Biochemist: A threonine on a loop of our target, the transcription elongation factor GreA from Anaeroplasma, has several binder side chains gathered around it. Here are the sequences.

Target, possibly a single domain: MVNAKQIDLTVQGKKELEDELEWRKVSERDRIKEAIQVAREQGDLSENADYTSAREEQSKNEARITEIEDMLKHARIVEITTIKIRYVAKNLVKEFQVCGSETDPFAGKISNESPLAKAVLGHKAGDHVFMTTETGKDMEIEVLEIKK

Starting minibinder, our first baseline: GNPEYRALERMIRRALTTRPSPRFLRRLARAYRRFARRHAGERGMRRYIAVLDDKLDAIDIYYAQ

This is the structural model for those sequences.
């Protein structure tokens, strides 16, 4: 892997990482520190399972904190829109994430440049949109939901 | 069977497996319309025309996404 660590995050995704980071730095770190202190007060550390377990939790928590801080340091905020639509002629409902550069048809991620995205973005739930397909047909699409 | 039908099946398979150009899809659509028009009055061909039309709809959905 190239050492470029740029990570695309939605506003919501960044918020979630920030919330986790705060919880791990403010609440979880203190809980673990207390657990280590209590275990040490029991005496012999060489065969103390509680002490060993608490130290393992500490290592994992600190590693995760470092990971999140690195992700946030290299984050680029991107907008991802979720659409839910119905292909009217087939009565087929599908849900997609509309992305700028990352597409994965198996995961339901489509480009904002795709014909479907272009036809649907800017509309509201309940709207019916018509697009001319690549084979020259008219395709009717019902917008069921658009969520940012 | 019908060589024209088999040619359409090959083009459809290519469209669904290799994602060729919009020009190819327009050529496929023209070939389908020619087939459908030629055989529209033939009772036994209605289901074959319907099958091809359904496959073109699937192609259009695939390419819209």
């Amino acid at each position: 892997m190239v050492n470029a660590k740029q990570i695309d995050l939605t506003v919501q995704g960044k918020k979630e990482l920030e919330d986790e980071l705060e919880w791990r730095k403010v609440s979880e770190r203190d809980r673990i520190k207390e657990a280590i202190q209590v275990a040490r007060e029991q005496g012999d550390l060489s065969e103390n399972a509680d002490y060993t377990s608490a130290r393992e939790e500490q290592s994992k928590n600190e590693a995760r904190i470092t990971e999140i801080e690195d992700m946030l340091k290299h984050a680029r905020i991107v907008e991802i829109t979720t659409i839910k639509i119905r292909y009217v002629a087939k009565n087929l409902v599908k849900e997609f994430q509309v992305c700028g550069s990352e597409t994965d048809p198996f995961a339901g991620k489509i480009s904002n440049e795709s014909p479907l995205a272009k036809a649907v973005l800017g509309h509201k739930a309940g709207d019916h949109v018509f697009m001319t397909t690549e084979t020259g047909k008219d395709m009717e699409i019902e917008v069921l939901e658009i969520k940012k | 069977g019908n060589p024209e039908y088999r040619a359409l099946e090959r083009m459809i398979r290519r469209a669904l497996t290799t994602r060729p150009s919009p020009r190819f899809l327009r050529r496929l659509a023209r070939a389908y319309r020619r087939f459908a028009r030629r055989h529209a009055g033939e009772r036994g061909m209605r289901r074959y025309i319907a099958v091809l039309d359904d496959k073109l709809d699937a192609i259009d959905i695939y390419y819209a996404q």

How do they meet?

Structural biologist: All structures and outcomes here are computed, with no affinity measured. That threonine is GreA's Thr135; any residue numbered above 65 is the target's, and the rest are the binder's. The binder's second helix meets Glu134 and Thr135. Its third helix also reaches that loop, along with Lys90, Lys137 and a hydrophobic patch around Tyr87.

Biochemist: With Leu56→Ala + Gln65→Asn, is binding tightened or loosened?

Structural biologist: Greatly loosened, by the look of the prediction, which leaves no reliable pose. Leu56 only grazes the target's Thr135 and Lys137, but the binder's terminal Gln65 hydrogen-bonds to Tyr87 and lies against it and Phe96. Asparagine's shorter amide may fall short of those rings.

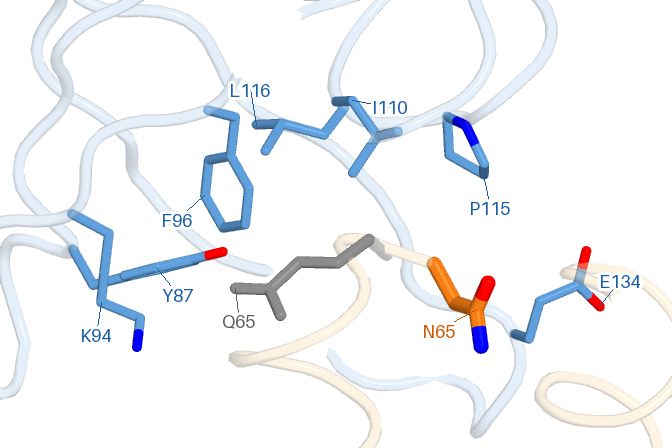
Gln65→Asn near the target's Tyr87 and Phe96, with the old side chain gray, the new one orange and target residues blue. In every panel, a dashed line is a polar contact in that particular model; the discussion ignores those that don't recur across predictions.

Biochemist: Is the Tyr63→Ile + Gln65→Tyr design worse at binding than the baseline?

Structural biologist: Yes, far worse in the prediction, with no dependable placement. Tyr63 merely brushes the target's Pro115, so I suspect position 65 more: a rigid ring may not fit where glutamine meets Tyr87.

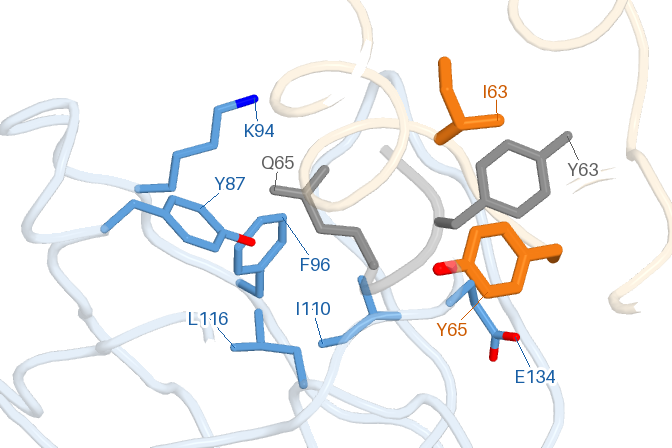
Tyr63→Ile + Gln65→Tyr, overlaid on the baseline pose, with the target's Tyr87, Phe96 and Glu134.

Biochemist: Does Leu25→Ile + Ala29→Arg bring stronger binding?

Structural biologist: No, predicted binding weakens sharply, and the docking becomes uncertain. In the second helix, Leu25 rests against the target's Glu134 and Ala29 against Thr135. Replacing a methyl with a long charged chain could crowd that loop.

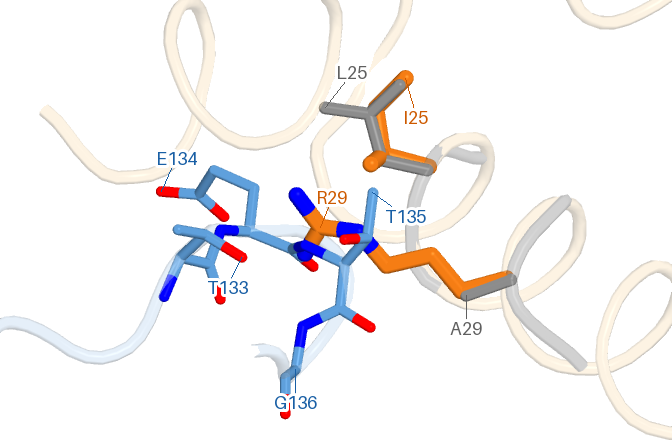
Leu25→Ile + Ala29→Arg, overlaid on the baseline pose, beside the target's Glu134 and Thr135.

Biochemist: Which direction does binding move with Leu52→Glu + Gln65→Leu?

Structural biologist: Steeply downward in the model, with no trustworthy pose. Leu52, in the third helix, has no lasting target contact, though a charge there might disturb the fold. Leucine at 65 suits aromatic neighbors in principle, but its side chain cannot hydrogen-bond to Tyr87.

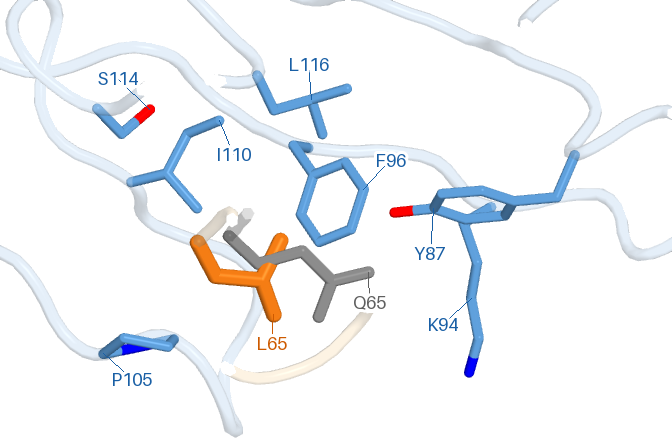
Gln65→Leu with the target's Tyr87, Phe96 and Leu116.

Biochemist: Does Arg33→Lys + Asp53→Arg tighten or loosen things?

Structural biologist: It looks much looser, with no settled complex predicted. Arg33 hydrogen-bonds to the backbone of the target's Thr135, and Asp53 forms a salt bridge with Lys137. Lysine may miss that backbone, while arginine at 53 would bring like charges together.

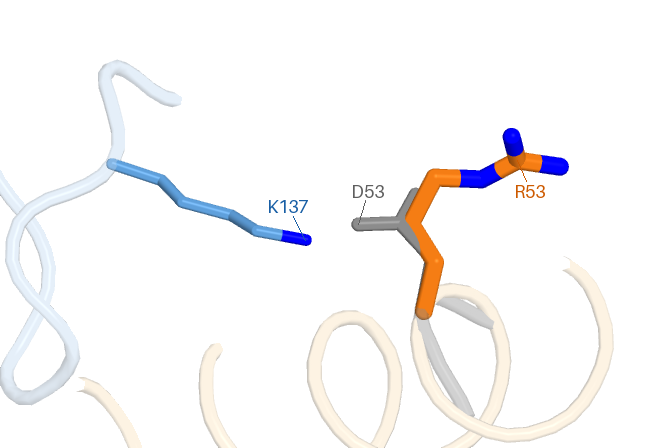
Asp53→Arg, overlaid on the baseline pose, near the target's Lys137.

Biochemist: Is Arg33→Thr + Asp60→Leu worse than the baseline?

Structural biologist: Yes, predicted to be far worse, and its position is unresolved. Asp60, in the third helix, nestles against the target's Thr133 and Thr135, hydrogen-bonding to both and to the Thr135 backbone. Leucine's side chain accepts no hydrogen bonds, and threonine at 33 probably lacks arginine's reach.

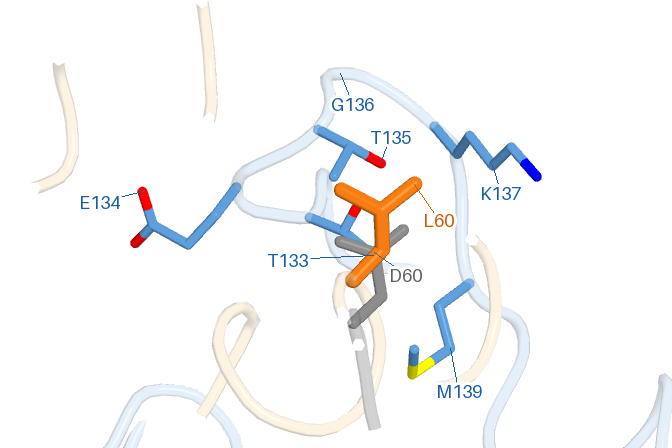
Asp60→Leu, overlaid on the baseline pose, by the target's Thr133 and Thr135.

Biochemist: Does Leu25→Gln + Arg26→Gln strengthen binding?

Structural biologist: No, modelled binding is much weaker, without a convincing pose. Leu25 leans on the target's Glu134, which Arg26 just skims. Losing both a nonpolar contact and a positive charge near that acid could explain it.

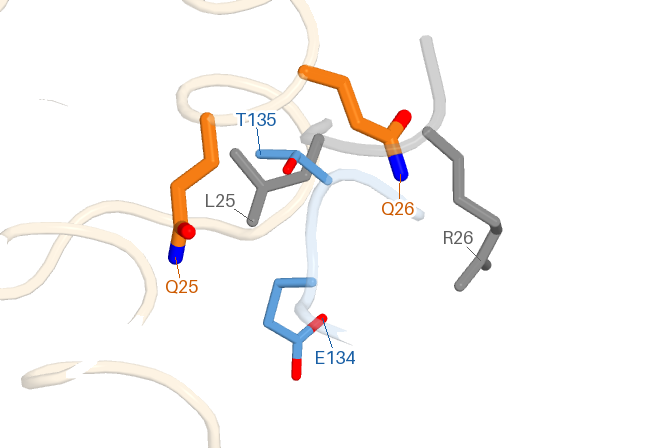
Leu25→Gln + Arg26→Gln beside the target's Glu134 and Thr135.

Biochemist: Where does binding go with Pro22→Asn + Asp53→Gln?

Structural biologist: Far downward, with no clear binding mode predicted. Pro22, early in the second helix, hardly meets the target's Glu134 but may help shape that helix. Neutral glutamine at 53 cannot keep the salt bridge to Lys137, so this design, like the one with arginine there, lacks that attraction.

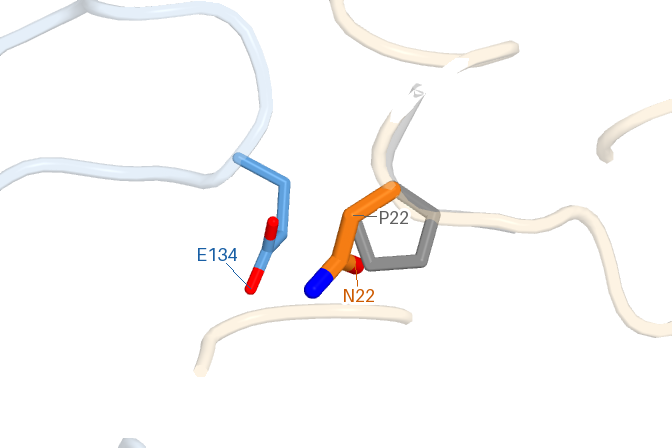
Pro22→Asn, overlaid on the baseline pose, near the target's Glu134.

Biochemist: With Asp54→Asn + Ile61→Val, is binding tighter or looser?

Structural biologist: Looser, judging by the prediction. Both sit in the third helix. Asp54 forms a salt bridge with the target's Lys90, whereas asparagine holds no consistent contact. Ile61 touches Tyr87 and Met139, but valine, a carbon smaller, keeps only Tyr87. Either loss could be responsible.

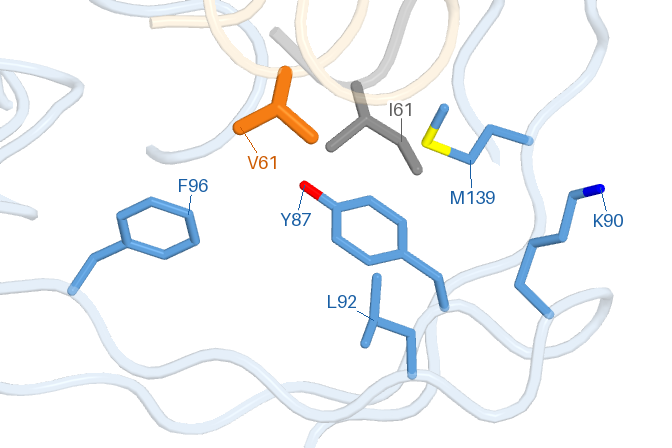
Ile61→Val with the target's Tyr87, Lys90 and Met139.

Biochemist: Is Arg26→Met + Gln65→Glu a worse binder than the baseline?

Structural biologist: Yes, far worse as computed, with no credible docking. Methionine removes the positive charge near the target's Glu134. Glutamate keeps glutamine's shape, but its charge may be unwelcome against Tyr87 and Phe96.

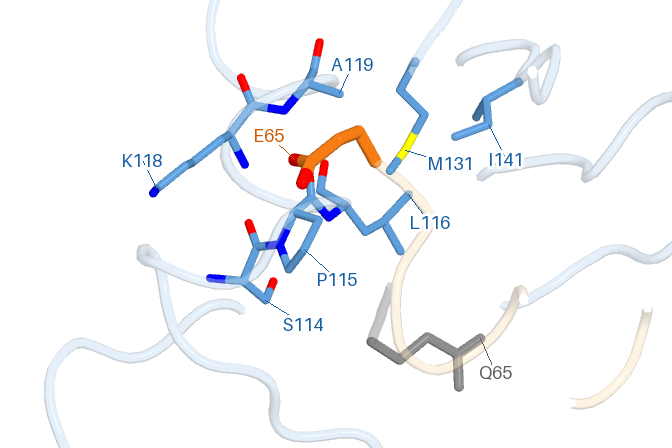
Gln65→Glu, overlaid on the baseline pose, with the target's Pro115, Leu116 and Met131.

Biochemist: Does Pro22→Ser + Asp60→Asn give stronger binding?

Structural biologist: No, expected binding falls heavily, and no firm pose emerges. Pro22 has only its faint contact with the target's Glu134 to lose. Asparagine at 60 trades an accepting oxygen for a donating nitrogen, so the network around Thr133 and Thr135 may need a full carboxylate, which leucine also lacks.

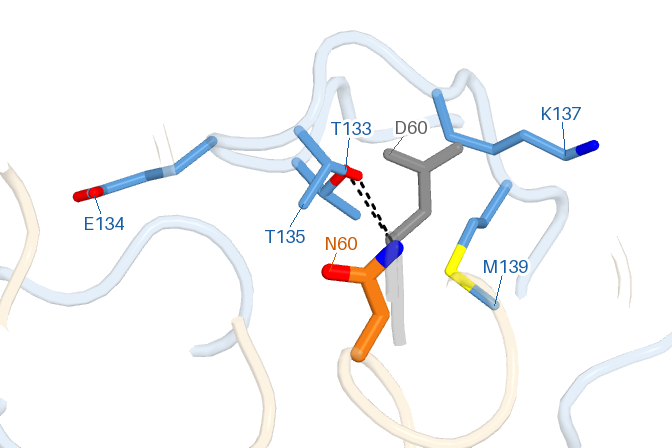
Asp60→Asn by the target's Thr133 and Thr135.

Biochemist: Which way does Arg33→Asn + Ala64→Trp move binding?

Structural biologist: A long way down in the prediction, leaving the placement in doubt. Asparagine probably cannot reach the target's Thr135 backbone as Arg33 does. Ala64's backbone hydrogen-bonds to that of Leu116, and bulky tryptophan could prevent so close an approach.

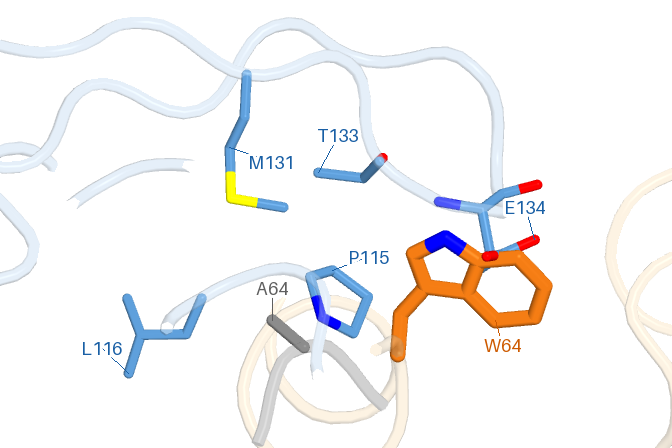
Ala64→Trp, overlaid on the baseline pose, near the target's Pro115, Leu116 and Met131.

Biochemist: Does Asp57→Glu + Ile61→Val tighten or loosen binding?

Structural biologist: It appears to loosen it greatly; the model finds no secure pose. Asp57 lies against the target's Lys90 and forms a salt bridge with Lys137. Valine at 61 costs less when paired with Asn54, which suggests that glutamate's extra length matters here, even with the charge preserved.

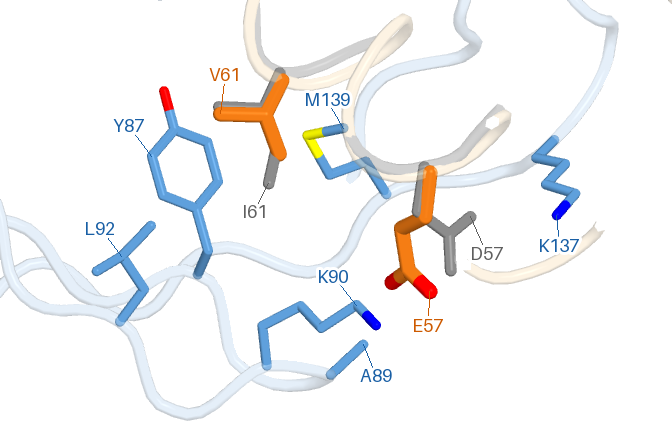
Asp57→Glu + Ile61→Val with the target's Tyr87, Lys90, Lys137 and Met139.

Biochemist: Is Leu56→Ile + Tyr63→Arg worse than the baseline?

Structural biologist: No, it's predicted to be better, and it becomes the baseline. Where Leu56 only grazes the target's Thr135 and Lys137, Ile56 sits snugly against Thr135. Arg63 exchanges tyrosine's slight contact with Pro115 for packing and a salt bridge with Glu134, which suits a long, positive side chain. Both swaps engage the same loop, and their contributions cannot be separated.

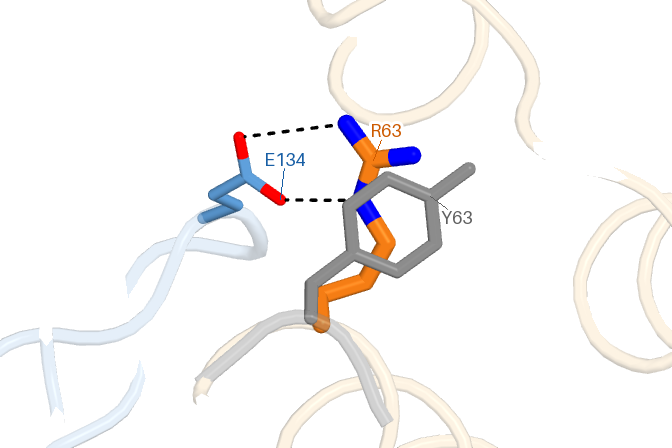
Tyr63→Arg beside the target's Glu134.

Biochemist: Does Ile61→Val + Gln65→Met bind more strongly than that new baseline?

Structural biologist: No, predicted binding weakens. Ile61 here touches the target's Tyr87, Lys90 and Met139, and valine again keeps only Tyr87. Met65 retains Phe96 and reaches Pro105, but loses Tyr87 and its hydrogen bond. Elsewhere, Asp54's backbone bond to Lys90 disappears, Asp57 gains a salt bridge to that lysine, and Tyr62 meets Phe106. Those gains apparently fail to compensate.

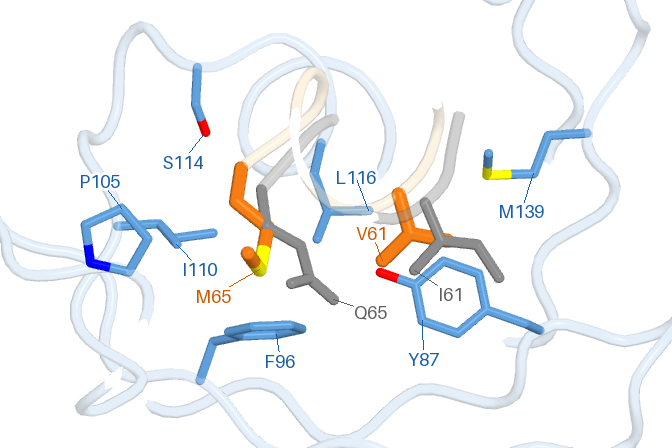
Ile61→Val + Gln65→Met with the target's Tyr87, Phe96, Pro105 and Met139.

Biochemist: Which direction does binding move with Ala29→Gly + Tyr32→Phe?

Structural biologist: Upward in the prediction, so both swaps join the baseline. Gly29 touches the target's Thr135 less than alanine does, and neither ring at 32 holds a target contact, so those contacts don't explain the gain. However, Leu25 now reaches Thr135, and Asp53's backbone hydrogen-bonds to Lys137. Perhaps the smaller side chains let the second helix settle differently against the loop.

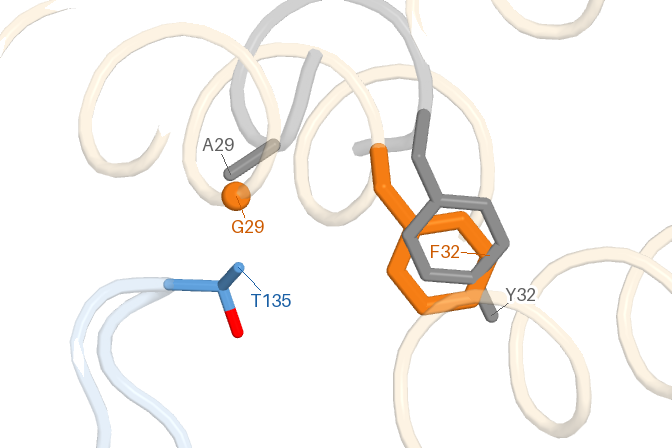
Ala29→Gly + Tyr32→Phe near the target's Thr135.

Biochemist: With Arg63→Gln + Gln65→Met, is binding tightened or loosened?

Structural biologist: Greatly loosened, by the model's reckoning. Gln63 forfeits the packing and salt bridge with the target's Glu134 and just brushes Pro115. Met65 keeps Phe96 but again loses Tyr87. Ile61 also slips off Lys90 and Met139, although Asp57 pairs up with Lys90. The end of the third helix seems to lose its hold on both sides.

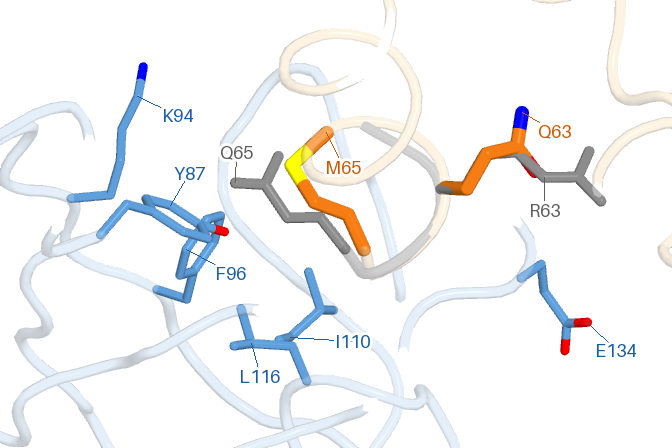
Arg63→Gln + Gln65→Met with the target's Tyr87, Phe96 and Glu134.

Biochemist: Which design is best overall?

Structural biologist: The one carrying Ala29→Gly + Tyr32→Phe + Leu56→Ile + Tyr63→Arg. Its predicted binding is far better than the starting design's, and its interface is modelled with confidence.

Its sequence is: GNPEYRALERMIRRALTTRPSPRFLRRLGRAFRRFARRHAGERGMRRYIAVLDDKIDAIDIYRAQ

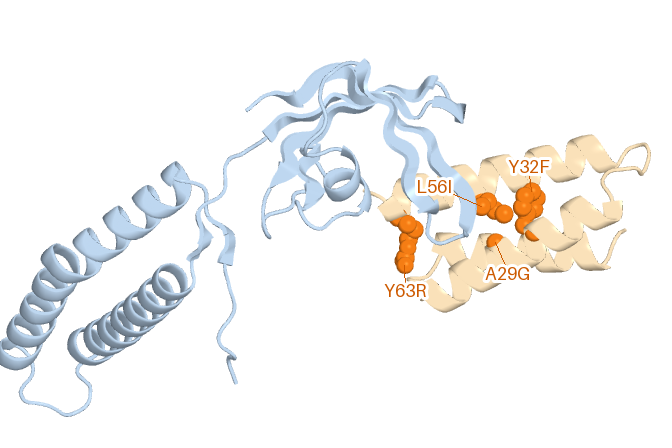
The final complex, with the target pale blue, the binder pale orange and side chains that differ from the start as orange spheres.

Biochemist: So what does this target want from a binder?

Structural biologist: The swaps all come in pairs, so preferences at single positions are inferences. The predictions favor surrounding the target's Thr133–Thr135 loop: Asp60 accepting hydrogen bonds, Arg33 reaching the backbone, Arg63 pairing with Glu134, and nonpolar Leu25 and Ile56 against Thr135. They favor a small residue at 29, with glycine accompanied by Phe32.

Along the third helix they favor short acidic side chains, Asp53 and Asp57 for the target's Lys137 and Asp54 for Lys90. Ile61 spans Tyr87 and Met139, small Ala64 allows the backbone bond to Leu116, and Gln65 supplies an uncharged amide long enough to hydrogen-bond to Tyr87 while touching Phe96.

They disfavor designs that neutralize, reverse or lengthen those aspartates, shorten Arg33 or Ile61, add bulk at 29 or 64, or replace Gln65.